# A nanobody against a DinB family protein

A lysine on a loop of the target, a DinB family protein from Gammaproteobacteria, met all three binding loops (CDRs) of the starting nanobody. Beside it lay a largely nonpolar helical surface and a turn between two strands. Every structure and every effect on binding described here came from computation, not from measurement.

Target sequence: MDLSSNFRMLAVYNQRMNKQLLRVCSKLTHEQLHQNTNSFFPTIMAHWNHILFGDLIMLQRLVANELVSVEATVLEKLPLAKSVSDTFASNLDSLSELRGLVDSIYIEITKQFTADSCNQIVRYTTTEGQVIERTVGEFCQHIFNHQTHHRGQLTCLLSQFGLDFGCTDLPMIVPEGIRT

Starting nanobody: QVQLVESGGGSVQAGGSLRLSCAASGNLWLIVAMGWFRQGPGKEREGVASIIRGTDSTYYTDSVKGRFTISQDNAKNTIYLQMNSLKPEDTAMYFCAGGQVYEGGALIPELYQYWGRGTQVTVSS

The two are predicted to dock like this:
């Protein structure tokens, strides 16, 4: 298994998990979605917006380094990630639409990776102004790790609301494995 | 695949005013911040003023605070620098820049990816 096939599998996992968790979130009221939970981010919606921020800023960095190609007409549909405090959607329907678009983009861009391209360098500036260089492999591993980390926070909150969020096991969510 | 075109430079006497413009075109999804940088004779390029696109977040070097104002017209993808109370020390080539730059690096020229050709500002005493 090489890193490129691993990232294709993780993009599929990401898309399926986001769809699953958003369906569970649809059982909550607007008030509950915006309720302060005394967690790392104040609300369920804030957690979702933060995951979007991470995915958008990382996509911006990949495109800027010319490491992936995305059609300009597709990029024009995306908000620009500017600050860690960005709110891209204030209701679940708008969030679900944007989340779906971003997930589809990650499915397509991970198909562009090869074992060799995963050794190329991503050079970028953090929101704090620090210059960082990472291999594509390290960079993309962080993207999927960040998504899973914050989805873990979301499943904790959903469980506190008494909701069954279903299975999260990678082999159950992506039974096809790396043959995606 | 981003173009930045400056205009509005020129000569003015001390105490005068000039307004610089920078129009951006191309794939603007790659531009988070835009800003003005200057290079005087025998000096390093330095940050003057910058703005995070589509927000009210602006940044200024200390020597221009209260005299210079950066603004934006998002419909025209253009930023402006209004320079009032100009001093001979403001004489420089002024460059427009854009890039994936955030609050923490907003006045650091090395962090900007796209650059205009520059416009000369000369302030006579």
């Amino acid at each position: 298994m090489d890193l490129s096939s691993n990232f294709r599998m993780l993009a599929v996992y990401n898309q399926r998990m986001n769809k699953q968790l958003l369906r569970v979130c649809s059982k909550l009221t607007h008030e509950q979605l915006h309720q302060n939970t005394n967690s790392f981010f104040p609300t369920i919606m804030a957690h979702w917006n933060h995951i979007l921020f991470g995915d958008l800023i990382m996509l911006q960095r990949l495109v800027a380094n010319e490491l992936v190609s995305v059609e300009a007409t597709v990029l024009e549909k995306l908000p620009l990630a500017k600050s860690v405090s960005d709110t891209f959607a204030s209701n679940l329907d708008s969030l679900s639409e944007l989340r779906g678009l971003v997930d589809s983009i990650y499915i397509e861009i991970t198909k562009q990776f090869t074992a060799d391209s995963c050794n190329q360098i991503v050079r970028y500036t953090t929101t704090e102004g620090q210059v960082i260089e990472r291999t594509v492999g390290e960079f993309c591993q962080h993207i999927f790790n960040h998504q899973t980390h914050h989805r873990g926070q979301l499943t904790c909150l959903l469980s506190q609301f008494g909701l069954d969020f279903g299975c999260t096991d990678l082999p159950m969510i992506v039974p096809e494995g790396i043959r995606t | 695949q981003v173009q930045l075109v400056e205009s509005g430079g020129g000569s003015v006497q001390a105490g005068g005013s000039l307004r610089l413009s920078c129009a951006a075109s191309g794939n603007l999804w790659l531009i988070v911040a835009m800003g003005w940088f200057r290079q005087g004779p025998g000096k390093e390029r330095e940050g003057v003023a910058s703005i995070i696109r589509g927000t009210d977040s602006t940044y200024y070097t200390d020597s221009v605070k209260g005299r210079f104002t950066i603004s934006q017209d998002n419909a025209k993808n253009t930023i402006y620098l209004q320079m009032n109370s100009l001093k001979p020390e403001d004489t420089a080539m002024y460059f427009c820049a854009g890039g994936q730059v955030y609050e923490g690096g907003a006045l650091i020229p090395e962090l900007y990816q796209y650059w205009g050709r520059g416009t000369q500002v000369t302030v006579s005493s």

Residues are numbered sequentially along each chain, without an antibody numbering scheme.

## The lysine loop and the turn

The first variant changed binder valine 32 to glutamate in CDR1, where the valine rested against target Leu80 and that lysine, Lys82. Predicted affinity was much lower, and no reliable complex emerged. Despite the nearby positive charge, partly burying a carboxylate probably cost more than a salt bridge could repay.

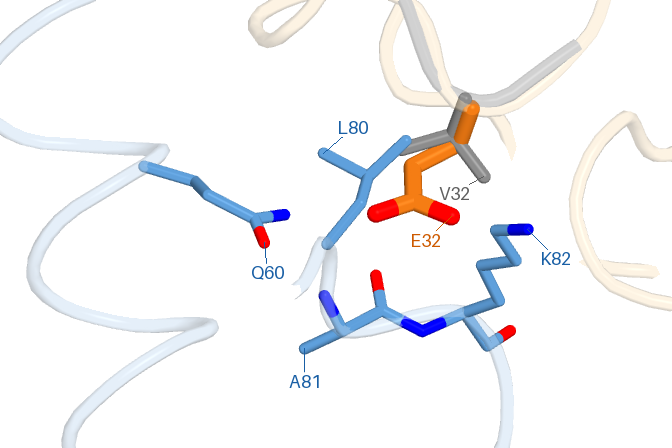
Valine 32 (gray) to glutamate (orange), laid onto the earlier design's pose, with target Gln60, Leu80, Ala81 and Lys82 in blue. Only one of the repeated predictions is pictured each time, with dashes for its possible hydrogen bonds; the discussion ignores those that don't recur across predictions.

In CDR3, glycine 105 to arginine replaced a binder residue that only grazed target Gly129. This variant ranked far lower and could not be placed with confidence. The loop may have needed glycine's small size or backbone freedom.

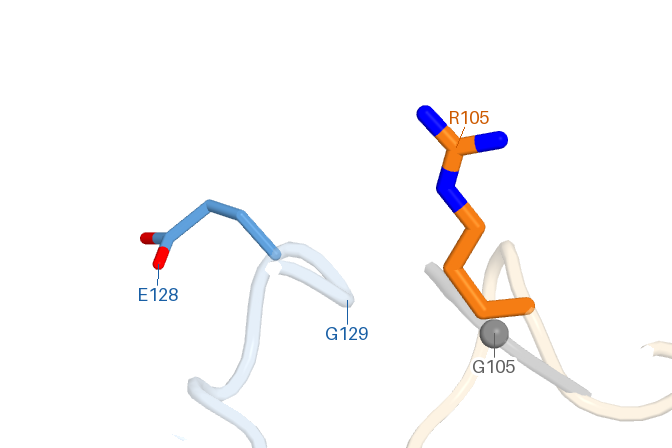
Glycine 105 to arginine, with target Glu128 and Gly129.

Binder leucine 111, which lay against target Gly129, was changed to isoleucine. Predicted affinity was about the same, so the starting design remained the running best. Isoleucine brushed target Thr125 and Val131. Elsewhere, binder Gln100 and Tyr102 formed hydrogen bonds to the side chain of target Gln60, while Gln100 lost its packing there and its bond to the backbone. Either aliphatic residue apparently suited position 111.

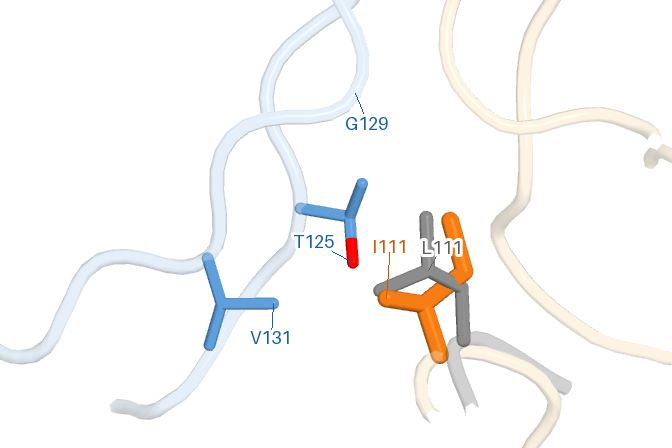
Leucine 111 to isoleucine, with target Thr125, Gly129 and Val131.

Glutamate 103 to leucine removed a binder charge in glancing contact with target Thr127. The variant was predicted to bind much more weakly and had no dependable placement. So slight a contact did not explain the loss, though the loop may have favored a polar residue here.

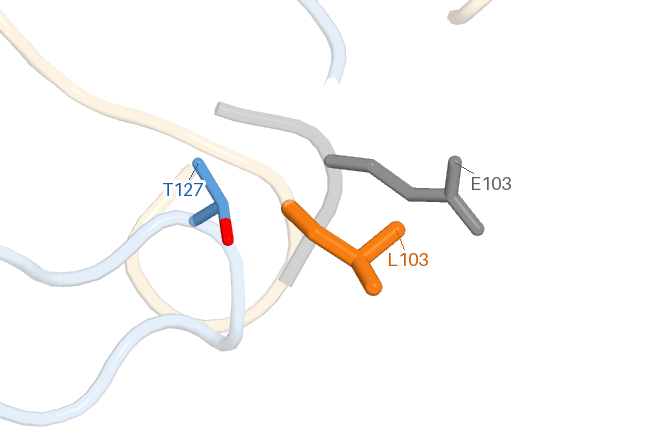
Glutamate 103 to leucine, with target Thr127.

Another variant combined threonine 55 to glycine, in CDR2, with glutamate 103 to aspartate. The old residues lightly touched target Lys82 and Thr127, respectively. The pair ranked level with the running best and was not kept. Both light contacts persisted, suggesting that a shorter acid could serve at 103.

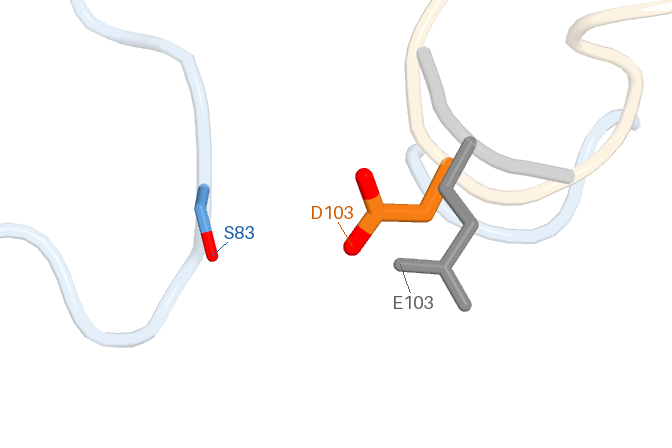
Glutamate 103 to aspartate, with target Ser83.

## The helical surface under CDR1

Leucine 30 to methionine altered the binder side chain seated on target Val63 and Ala64. Predicted affinity was lower, and the binding geometry became uncertain. A longer, more flexible chain may have fitted these small residues less well than a branched one.

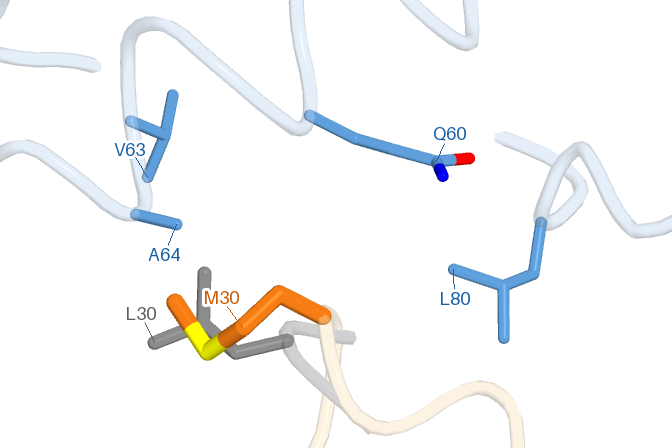
Leucine 30 to methionine, with target Gln60, Val63, Ala64 and Leu80.

Binder tryptophan 29, nestled among target Leu59, Gln60, Val63, Leu75, Leu78 and Leu80, was changed to phenylalanine. This variant was predicted to bind more tightly and became the running best. Phenylalanine kept the same neighbors. Binder Gln100 moved its hydrogen bond from the backbone of target Gln60 to the side chain, where binder Tyr102 joined it, and binder Val32 lost its packing against target Leu80. Similar bonds had appeared with Ile111 without benefit, so the smaller ring's fit was the likelier cause.

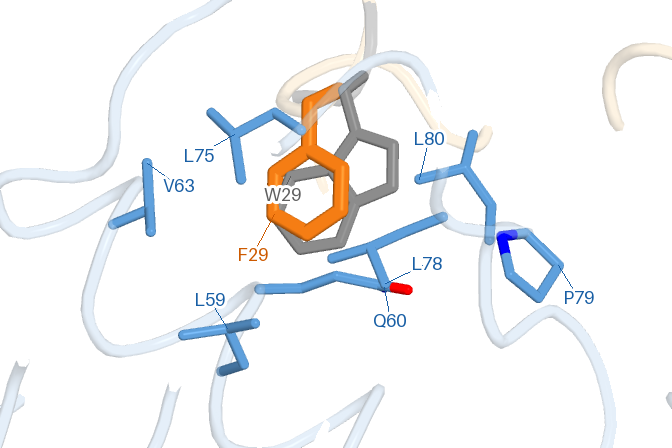
Tryptophan 29 to phenylalanine, with target Leu59, Gln60, Val63, Leu75, Leu78, Pro79 and Leu80.

## CDR3 along the strands

With Phe29 carried forward, leucine 111 to glutamate replaced a binder residue that now leaned on target Thr125 and Gly129. The variant ranked far lower and gave no trustworthy complex. Neither of those neighbors offered a countercharge, so stripping water from the acid was probably costly.

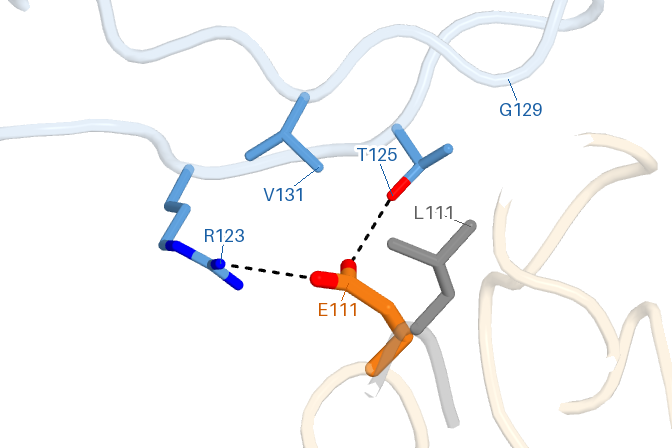
Leucine 111 to glutamate, with target Arg123, Thr125, Gly129 and Val131.

Tyrosine 102 to alanine and glycine 104 to glutamine were made together. The binder's tyrosine contacted target Ile57, Lys82 and Thr127 and hydrogen-bonded to Gln60, while its glycine shared a backbone hydrogen bond with Thr127. Predicted affinity was much lower, with no clear binding mode. Loss of the bridging ring, strain at the glycine position, or both could have been responsible.

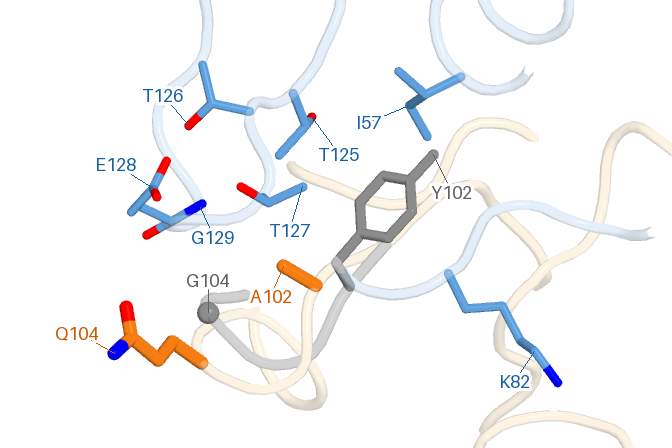
Tyrosine 102 to alanine and glycine 104 to glutamine, with target Ile57, Lys82 and Thr125 through Gly129.

Leucine 111 to glutamine again altered the binder's contact with target Thr125 and Gly129. The variant was predicted to bind much more weakly. Yet glutamine lay against Thr125 and formed hydrogen bonds to it and to the Gly129 backbone. Alongside the isoleucine and glutamate results, this suggested a need for nonpolar character, since new hydrogen bonds often merely replace those made with water.

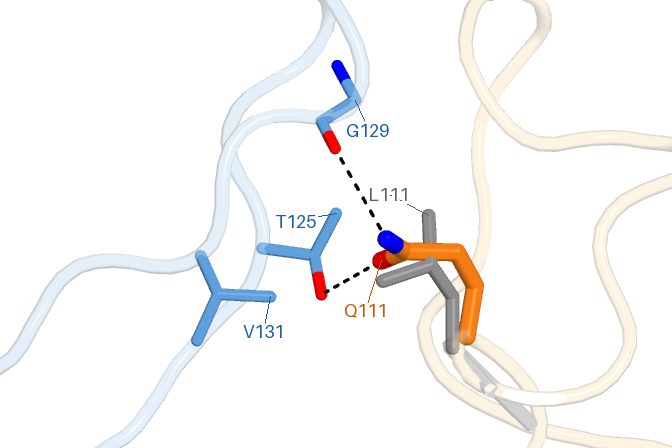
Leucine 111 to glutamine, with target Thr125, Gly129 and Val131.

## Around target Gln60 and the rim

Binder glutamine 100 was changed to leucine. The glutamine had pressed against target Gln60 and hydrogen-bonded to it, while its backbone bonded to target Thr125. Predicted affinity was higher, and Leu100 joined Phe29 in the running best. Leucine retained only the packing against Gln60. Binder Phe29 gained a backbone hydrogen bond to Gln60 and drew away from target Val63, while binder Tyr102 lost its bond to Gln60. A nonpolar side chain was probably cheaper to bury against this helix.

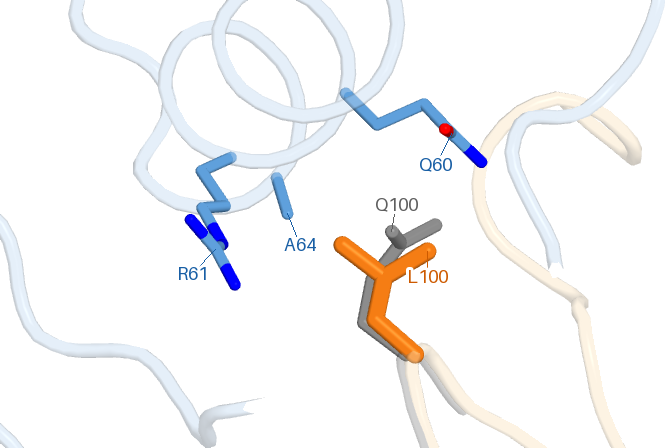
Glutamine 100 to leucine, with target Gln60, Arg61 and Ala64.

Glutamine 113 to tyrosine changed a CDR3 residue with no lasting target contact. The variant ranked lower. Tyrosine also found no steady partner, although target Gln60 traded its bond with binder Phe29 for one with Tyr102. The contacts left the decline unexplained.

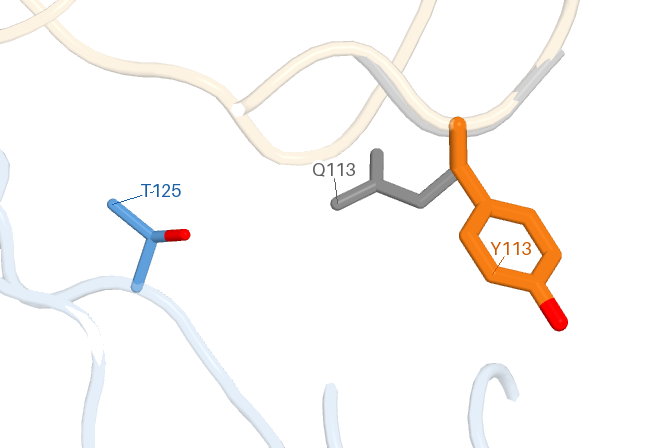
Glutamine 113 to tyrosine, with target Thr125.

Asparagine 27 to methionine replaced a CDR1 residue that skimmed target Val63 and Leu75. Predicted affinity was essentially unchanged, and asparagine stayed. Methionine additionally reached target Val70, but all its contacts were faint, perhaps too faint to matter.

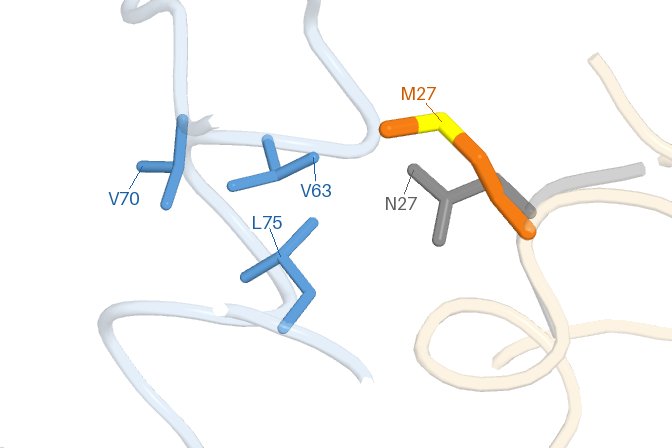
Asparagine 27 to methionine, with target Val63, Val70 and Leu75.

## The helix near target Ala64

Leucine 30 to phenylalanine revisited the binder's contact with target Val63 and Ala64. This variant ranked far lower, and its position on the target was unresolved. As with methionine, shape seemed to matter more than hydrophobicity, and the ring may have been too bulky.

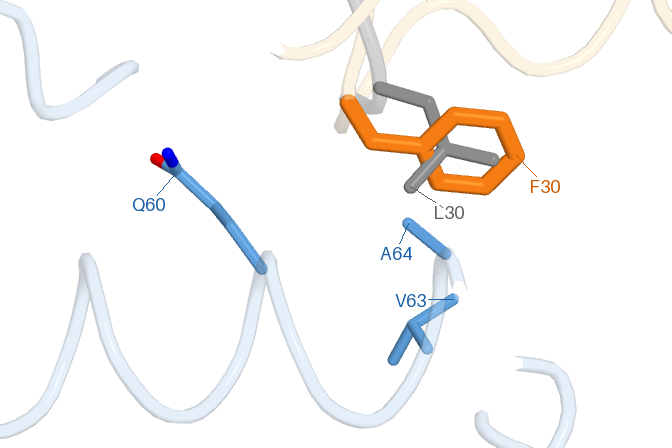
Leucine 30 to phenylalanine, with target Gln60, Val63 and Ala64.

Binder leucine 100, resting on target Gln60, was changed to aspartate. Predicted affinity was much lower, and no convincing complex was obtained. Even with target Arg61 nearby, the short acid probably sacrificed packing and resisted burial.

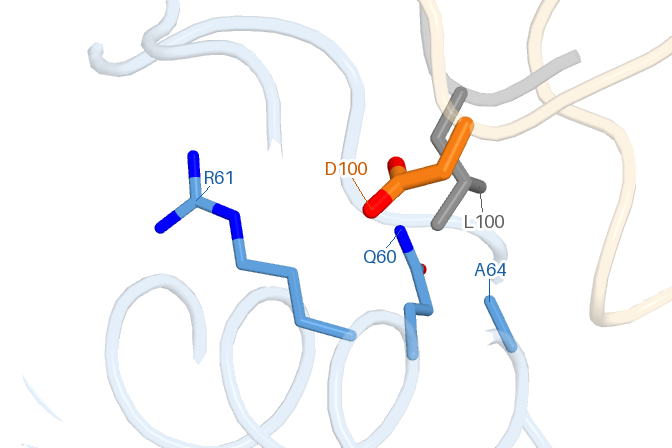
Leucine 100 to aspartate, with target Gln60, Arg61 and Ala64.

Leucine 30 to isoleucine was paired with alanine 106 to proline. The binder's leucine covered target Val63 and Ala64, whereas its alanine had no persistent partner. The variant was predicted to bind more tightly, and both replacements entered the running best. Ile30 kept the same contacts, and Pro106 made no steady ones. Binder Leu100 gained contact with target Arg61, while binder Arg53 lost its backbone hydrogen bond to target Lys82. Isoleucine may have fitted better, or proline may have stiffened CDR3, but neither was tested alone.

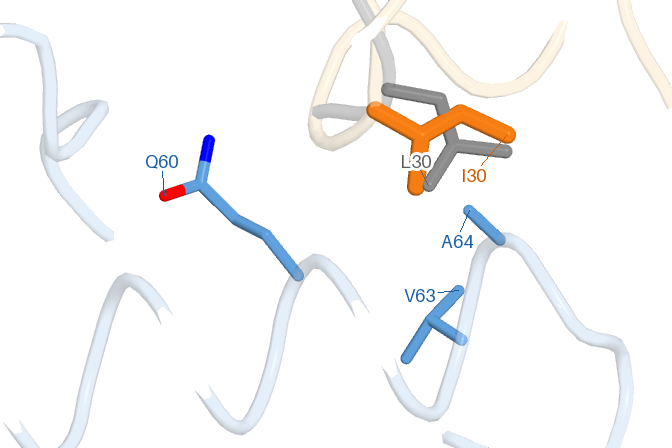
Leucine 30 to isoleucine, with target Gln60, Val63 and Ala64.

Isoleucine 52 to leucine, in CDR2, accompanied leucine 100 to arginine. Binder Ile52 had lain against target Lys82, and Leu100 against target Gln60, Arg61 and Ala64. The variant ranked far lower and could not be positioned reliably. Arginine may have been crowded or repelled by Arg61, although the altered branching at 52 could also have contributed.

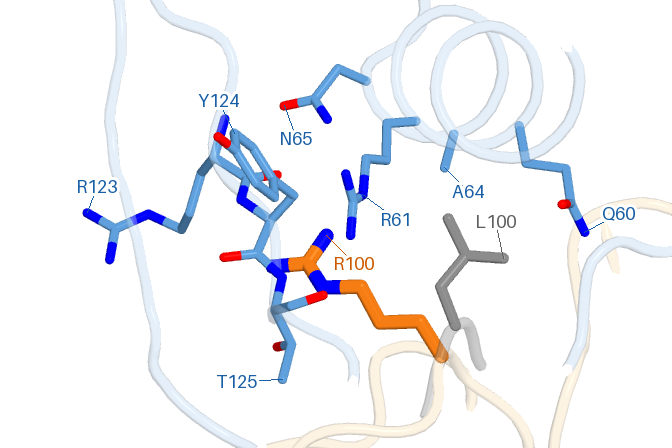
Leucine 100 to arginine, laid onto the earlier design's pose, with target Gln60, Arg61, Ala64, Asn65 and Arg123 through Thr125.

## The interface as a whole

The best design carried tryptophan 29 to phenylalanine, leucine 30 to isoleucine, glutamine 100 to leucine and alanine 106 to proline. It ranked far higher than the start, and its interface was predicted with confidence.

Final nanobody: QVQLVESGGGSVQAGGSLRLSCAASGNLFIIVAMGWFRQGPGKEREGVASIIRGTDSTYYTDSVKGRFTISQDNAKNTIYLQMNSLKPEDTAMYFCAGGLVYEGGPLIPELYQYWGRGTQVTVSS

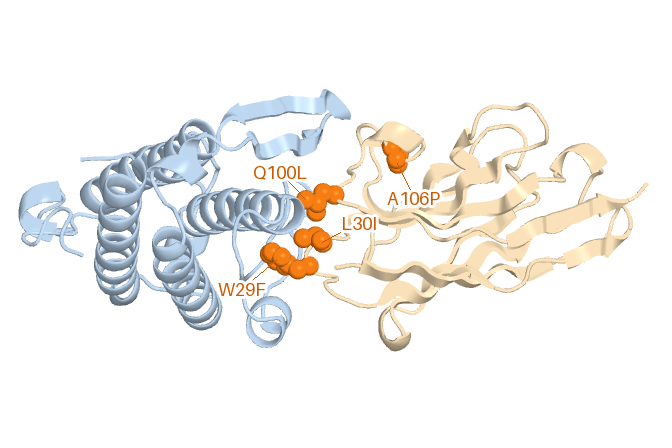
The final complex, with the target pale blue, the binder pale orange and side chains that differ from the start as orange spheres.

On the target's helical surface, the predictions favored nonpolar binder residues of moderate size: phenylalanine at 29 against Leu59, Gln60, Leu75 and Leu78, a branched aliphatic residue at 30 against Val63 and Ala64, and leucine at 100 against Gln60, Arg61 and Ala64. Target Lys82 was held by binder Val32, Ile52, Thr55 and Tyr102, none of them acidic. Along the strands, the favored designs kept binder Tyr102 and Gly104 (tested only together), an acid at 103, glycine at 105 and an aliphatic residue at 111. Proline at 106 was tested, and favored, only alongside Ile30.

The predictions disfavored acids at binder positions 32, 100 and 111, methionine or phenylalanine at 30, leucine at 103, arginine at 105 and tyrosine at 113. At both 100 and 111, they preferred leucine's packing to glutamine's hydrogen bonds.